# A nanobody against a Ruminococcus anti-sigma factor antagonist

The target is an anti-sigma factor antagonist from Ruminococcus, or possibly one domain of it. Its site combines a largely hydrophobic helical patch with neighbouring loops that offer backbone groups for hydrogen bonding.

Target sequence: MIQIKTCGSLTIARLSGELDHHSARMMRTEIDRELSEKHPSRLVLDFSAVTFMDSSGIGLIMGRYKIMNGYGGNIIIAAPPAYIKKVLHLAGIDRLAAITDNFTEKEADDIEQTTPQTT

Starting nanobody: QVQLQESGGGLVQAGGSLRLSCAASGGTSGILTYAWFRQAPGKAREFAAGIILILDTTDYEDSVKGRFTISRDNAKNTMYLQMNSLKPEDTAVYYCAASNGVPVRFHPYSESGFYWGKGTQVTVSS

Modelled complex:
Amino acid sequence: MIQIKTCGSLTIARLSGELDHHSARMMRTEIDRELSEKHPSRLVLDFSAVTFMDSSGIGLIMGRYKIMNGYGGNIIIAAPPAYIKKVLHLAGIDRLAAITDNFTEKEADDIEQTTPQTT
Amino acid sequence: QVQLQESGGGLVQAGGSLRLSCAASGGTSGILTYAWFRQAPGKAREFAAGIILILDTTDYEDSVKGRFTISRDNAKNTMYLQMNSLKPEDTAVYYCAASNGVPVRFHPYSESGFYWGKGTQVTVSS
């Protein structure tokens, strides 16, 4: 499933469960709605609770990269599980997005300290 | 559509060996993961061995580690399970499974995203 939170210029989309063709369609719809409404400078895709990924997961990342890059924003892939992280590297995702293991604690704190999003 | 055909099952004495084969056909170019599952009489299907092809990484259920080896023949689109030092507890129907995705772990596993073979019986006599 997906949980999305925007604070200031940072949007965090936490992905959970299986990232397959069906779930990816639902997730990108929700992410794209938030991006169009909030227009953040950074999008974080938090993979820490992902349990399975097929090629739809690569497509989700690539599509959001194109959206963010189109208006000068950046995309970050946070905390992918070991096998998923290796697949992302083989697919060349690290050329498009920063991949980090240490995002969630520090970035979550930063979000809580910024103005709450109501729009 | 991916089709999987297991072979190599049969009757073997405890301490013996068998090699199972899984031949994949039809639309196999997108397969990233193969696994062997087994189902003993009256029990739920459980993971035995798996391989993530793109990562060349294998994993095994604890009860078969050191006795079972999963491998592949790229030229034949065939996955193998070498089973050594067989025990009566290994008696089960063995299923080959394939997926276009990568699980974070093989157990606990999700059945979604897997294509399944029809299974092959392995019987280990004491």

Residues are numbered sequentially along each chain, without an antibody numbering scheme. Every structure and every effect on binding described here is a computed prediction, and none is measured.

In the starting design, CDR2 residues I52, I54, L55 and T57 cover target Y83, K86, V87 and L90 on the helical patch. In CDR3, V102 and V104 form backbone hydrogen bonds with target M53 and T51 respectively, while S112 hydrogen bonds to target E18. Each new design is built on, and compared with, the best one so far, called the working design.

## CDR2 on the helix and the centre of CDR3

L55P, in CDR2, is predicted to bind far more weakly than the starting design. The leucine lies against target Y83, K86 and V87, whereas the proline variant cannot be placed reliably on the target. Proline has less reach and restricts the backbone, so it may both give up hydrophobic contact and distort the loop.

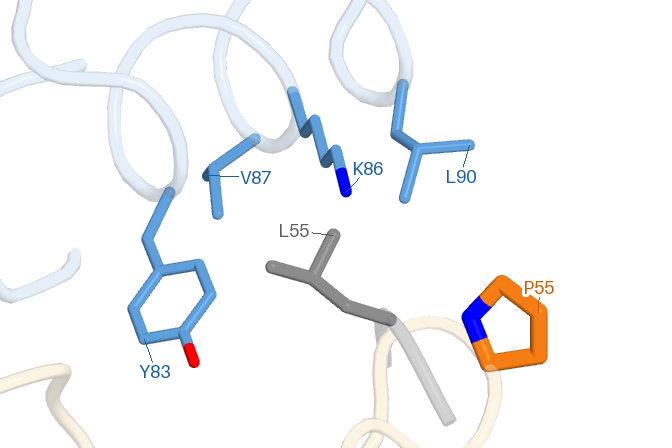
L55P is laid onto the earlier pose, with the old side chain in gray, the new one in orange and target Y83, K86, V87 and L90 in blue. Here and below, any dashes link polar atoms that lie close in one sampled model; the text goes by what most predictions agree on, which may be fewer bonds.

With P103I and S112G together in CDR3, predicted affinity falls sharply. Binder P103 only grazes target T51, F52 and Y83, and S112 bonds to target E18; after the substitutions, the binding geometry is uncertain. The proline sits between the two backbone-bonded valines and may hold them in shape, while glycine removes a hydroxyl and adds flexibility. Either change could be responsible.

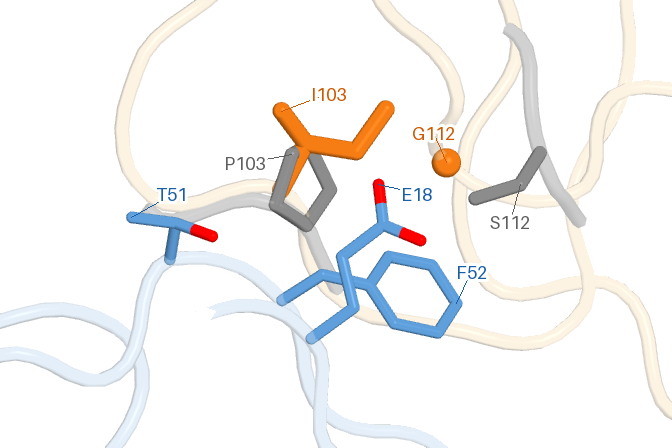
P103I and S112G are shown with target E18, T51 and F52.

Combining D59V in CDR2 with N100H and V102M in CDR3 is expected to hurt badly. Binder D59 and N100 make only glancing contact with target Y83 and D54 respectively, but V102 nestles against target Y83, I84 and V87 while bonding to M53. The variant has no dependable placement. A long methionine may fit poorly where a compact valine sits, although this design does not separate the three substitutions.

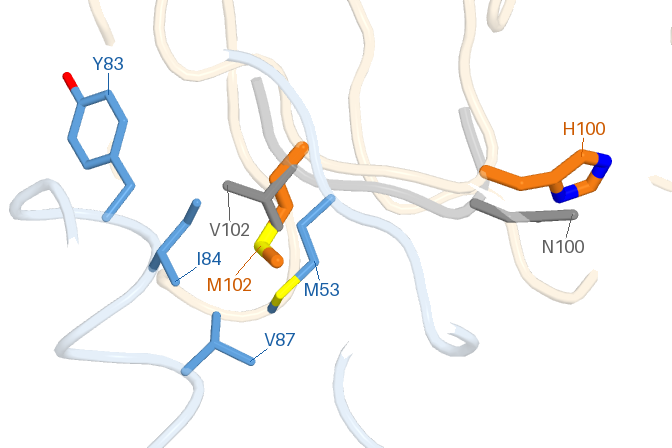
V102M and N100H are shown with target M53, Y83, I84 and V87.

L55T makes the modelled interaction much weaker. The leucine's contacts with target Y83, K86 and V87 again give way to an uncertain arrangement. Threonine lacks proline's backbone restriction, so the simpler reading of both results is that this position needs a nonpolar side chain long enough to span the patch.

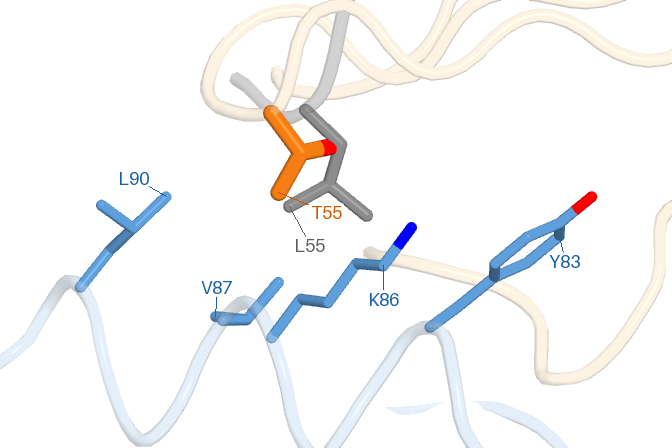
L55T is shown beside target Y83, K86, V87 and L90.

The pair L55R and S112A is predicted to be severely damaging. It alters both the hydrophobic contact with the helix and the serine that bonds to target E18, and no trustworthy complex emerges. Arginine has ample length, but would bring a positive charge close to target K86 and the nonpolar V87. That fits a preference for leucine, though S112A may contribute. The starting sequence remains the working design.

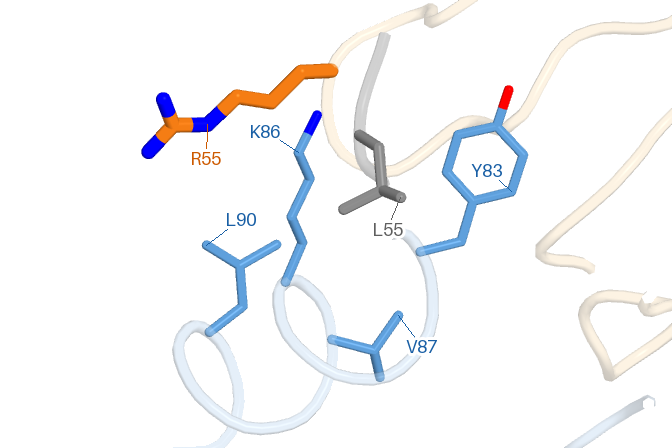
L55R is overlaid on the earlier pose, near target Y83, K86, V87 and L90.

## CDR3 and the target loops

F114P, late in CDR3, is predicted to bind more tightly and becomes the working design. Neither side chain keeps contact with the target, but nearby residues gain hydrogen bonds: the backbone of binder E111 to target E18, and binder S112 to target D20. Proline may steady this stretch in a shape that presents its neighbours to the acidic target loop.

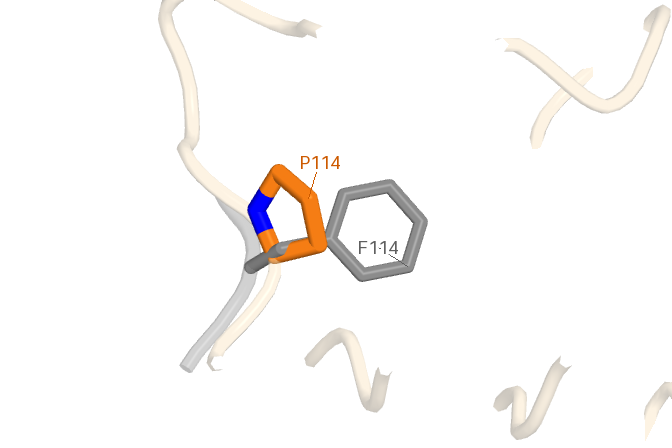
F114P is shown, with no target residue close enough to draw.

Predicted affinity drops steeply with P103R, which is not kept. The proline's light contacts with target T51, F52 and Y83 seem too small to explain why the arginine variant has no reliable position. Both designs that replace P103 fare badly, which suggests a role in shaping the loop. A bulky, charged side chain may also be hard to accommodate here.

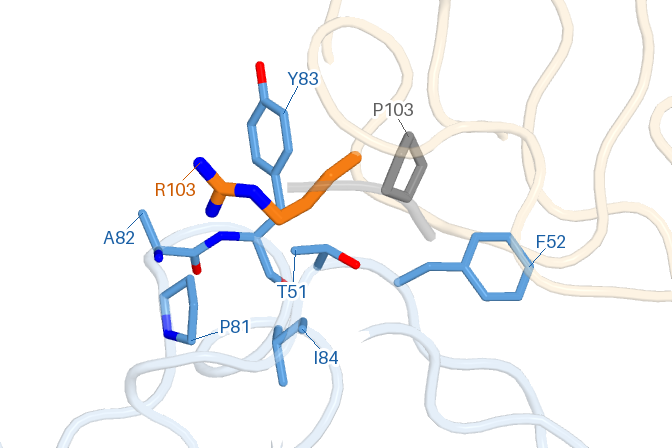
P103R is laid onto the earlier pose among target T51, F52, P81, A82, Y83 and I84.

S99T, at the start of CDR3, is predicted to be tolerated, with little change either way. Serine only brushes target F52, while threonine rests against it, presumably through its extra methyl group. The closer contact brings no clear advantage, so the working design keeps serine.

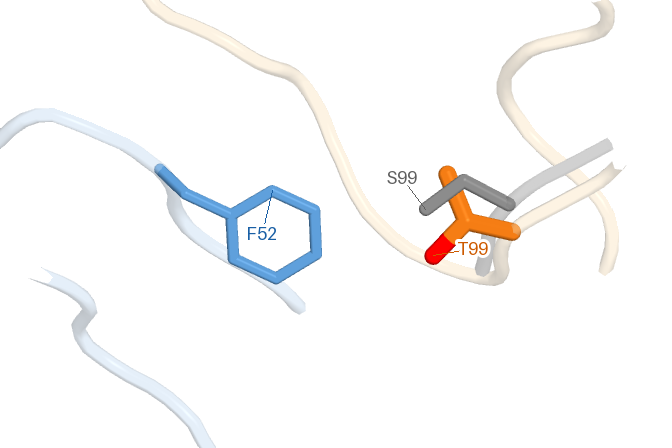
S99T is shown next to target F52.

When H107K and G113F are made together in CDR3, the modelled interaction gets weaker. Neither position has lasting contact with the target before or after, yet target E18 loses its hydrogen bonds to binder S110 and to the backbones of E111 and S112. An indirect change in loop shape is plausible, but it cannot be assigned to either substitution. The pair is set aside.

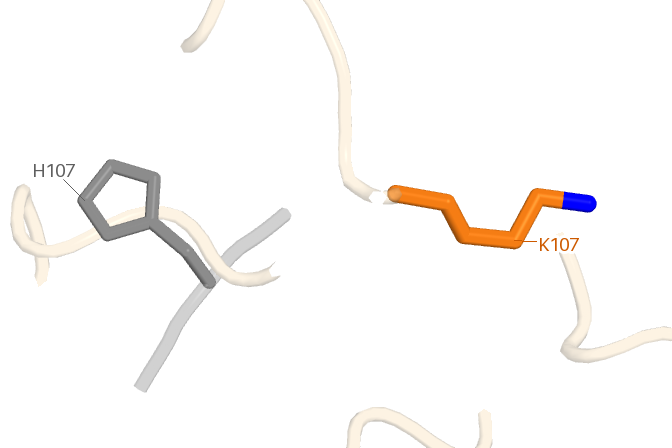
H107K is shown with the old binder laid onto the new pose and no target residue in drawing range.

## The edge of the helical patch

I54P, in CDR2, is expected to hurt greatly and is not carried forward. In the working design, the isoleucine lies against target V87 and L90; with proline, the nanobody's placement becomes unreliable. A branched hydrocarbon suits these two aliphatic residues. As at neighbouring position 55, proline may cost both nonpolar surface and a suitable backbone conformation.

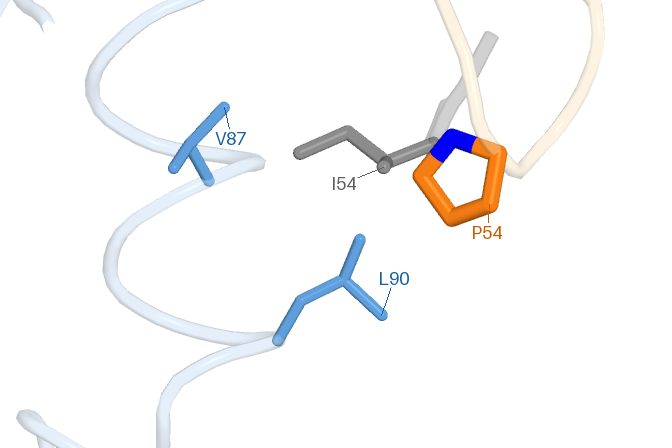
I54P is superposed on the earlier pose beside target V87 and L90.

## The flank around target E18 and F52

E111L, in CDR3, leaves predicted affinity about the same. The backbone hydrogen bond from this position to target E18 gives way to a faint contact with target F52. Binder S110 and the backbone of S112 also lose their bonds to E18, although S112 now rests against that residue. The new contacts may offset the losses, or these bonds may contribute little. The working design is unchanged.

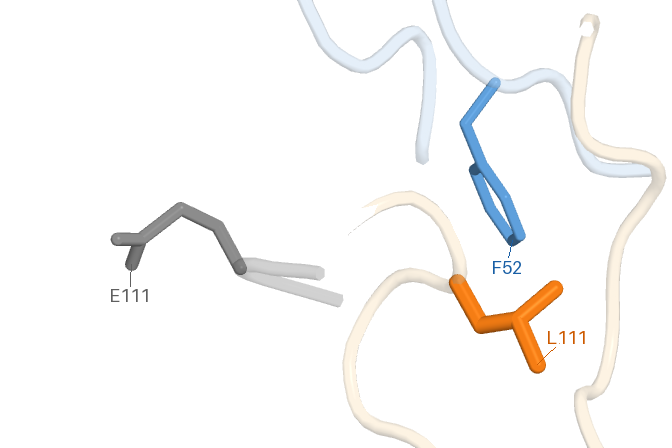
E111L is shown near target F52, with the old binder laid onto the new pose.

S99T with S112L is predicted to bind about as tightly as the working design. Binder T99 again settles against target F52. S112 hydrogen bonds to target E18 and D20 and lies against D20 and F52, whereas L112 holds no persistent contact. The bonds from binder S110 and E111 to target E18 also disappear, as does the contact of binder I54 with target V87. The pair is not adopted, but its neutral result suggests that this polar network is dispensable.

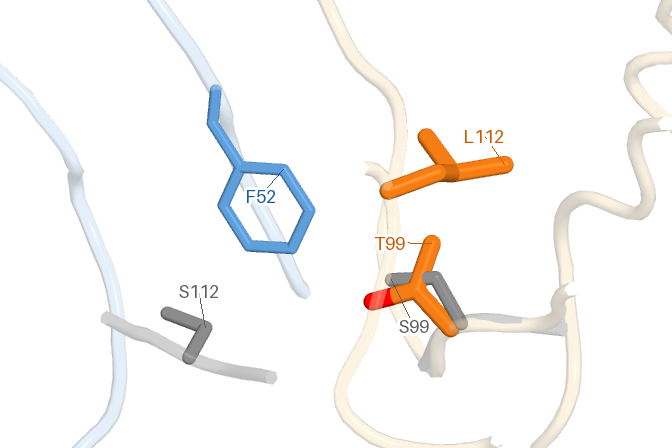
S112L and S99T are shown with target F52, the old binder overlaid on the new pose.

Y34M in CDR1, together with S99T and S112L, is predicted to be advantageous, and all three enter the working design. Position 34 has no sustained target contact as either residue, and T99 only skims target F52, as serine does. L112 again gives up the serine's contacts, and binder S110 and E111 lose their bonds to target E18.

Only Y34M distinguishes this design from the preceding one, so it accounts for the difference in this background. The contact between binder I54 and target V87 is not lost this time, but no new contact explains the gain. Methionine may alter how the binder's loops sit against one another.

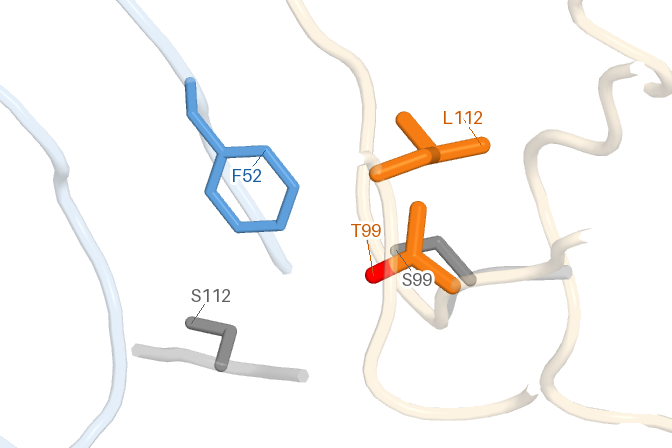
S112L and S99T are shown beside target F52, with the old binder superposed on this design's pose.

## The rim at target Y83 and the outer stretch of CDR3

With T57A in CDR2, predicted affinity rises, and the substitution is kept. Both threonine and alanine sit against target Y83, so the contact partner does not explain the improvement. A small methyl group may meet the aromatic ring more comfortably than a branched side chain carrying a hydroxyl.

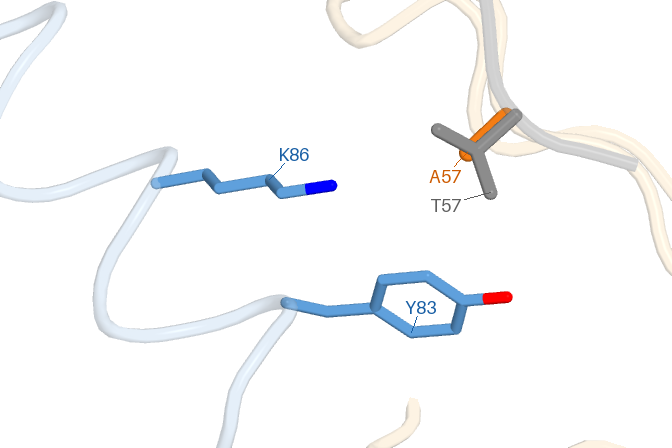
T57A is shown with target Y83 and K86.

P108G and G113F, both in CDR3, together strengthen the modelled interaction and are carried forward. Neither position engages the target steadily before or after. Instead, binder Y109 comes to lie against target T51, and binder L112 against target E18 and F52. Moving the flexible glycine position within the loop may let these larger side chains reach the surface. G113F also appears in the earlier pair with H107K, which is predicted to bind more weakly, but the partner and background differ, so its own effect is unresolved.

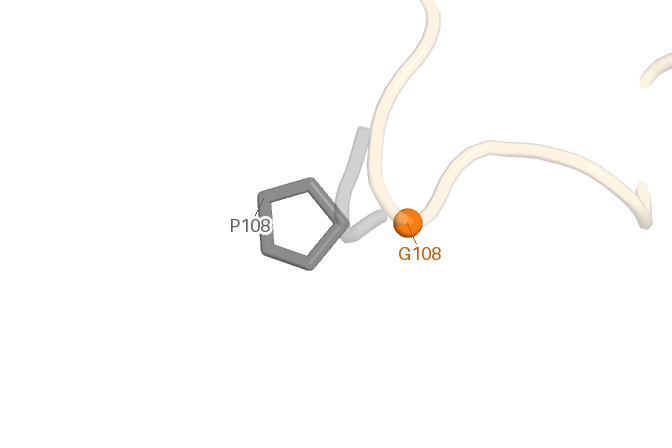
P108G is shown, with no target residue near enough to include.

## The whole interface

The best design overall carries Y34M, T57A, S99T, P108G, S112L, G113F and F114P. It is predicted to bind far more tightly than the starting nanobody, and its interface is modelled with confidence.

Final nanobody: QVQLQESGGGLVQAGGSLRLSCAASGGTSGILTMAWFRQAPGKAREFAAGIILILDATDYEDSVKGRFTISRDNAKNTMYLQMNSLKPEDTAVYYCAATNGVPVRFHGYSELFPYWGKGTQVTVSS

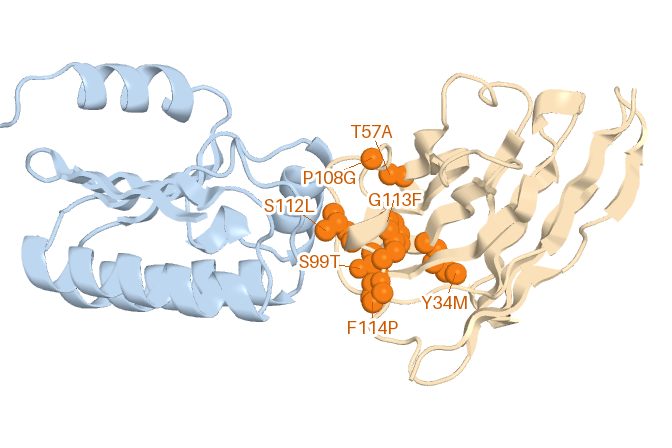
The final complex shows the target in pale blue and the binder in pale orange, with side chains that differ from the start as orange spheres.

On the helical patch, the predictions favor hydrophobic cover from CDR2: I52 and a small A57 against target Y83, I54 against target L90, and L55 across target Y83, K86 and V87. In CDR3, they favor keeping V102, P103 and V104, whose compact valines meet the target around I84 while their backbones pair with target M53 and T51.

On the flank, the preferred design places binder T99 and L112 against target F52 and binder Y109 against target T51, and several hydrogen bonds to target E18 appear expendable. Positions without direct contact matter too: the predictions favor binder P114, M34 alongside T99 and L112, and G108 paired with F113.

They argue against proline at binder position 54 or 55, a short polar residue at 55, and arginine at 103. Arginine at 55, isoleucine at 103 and methionine at 102 are also suspect, although each is seen only alongside other substitutions.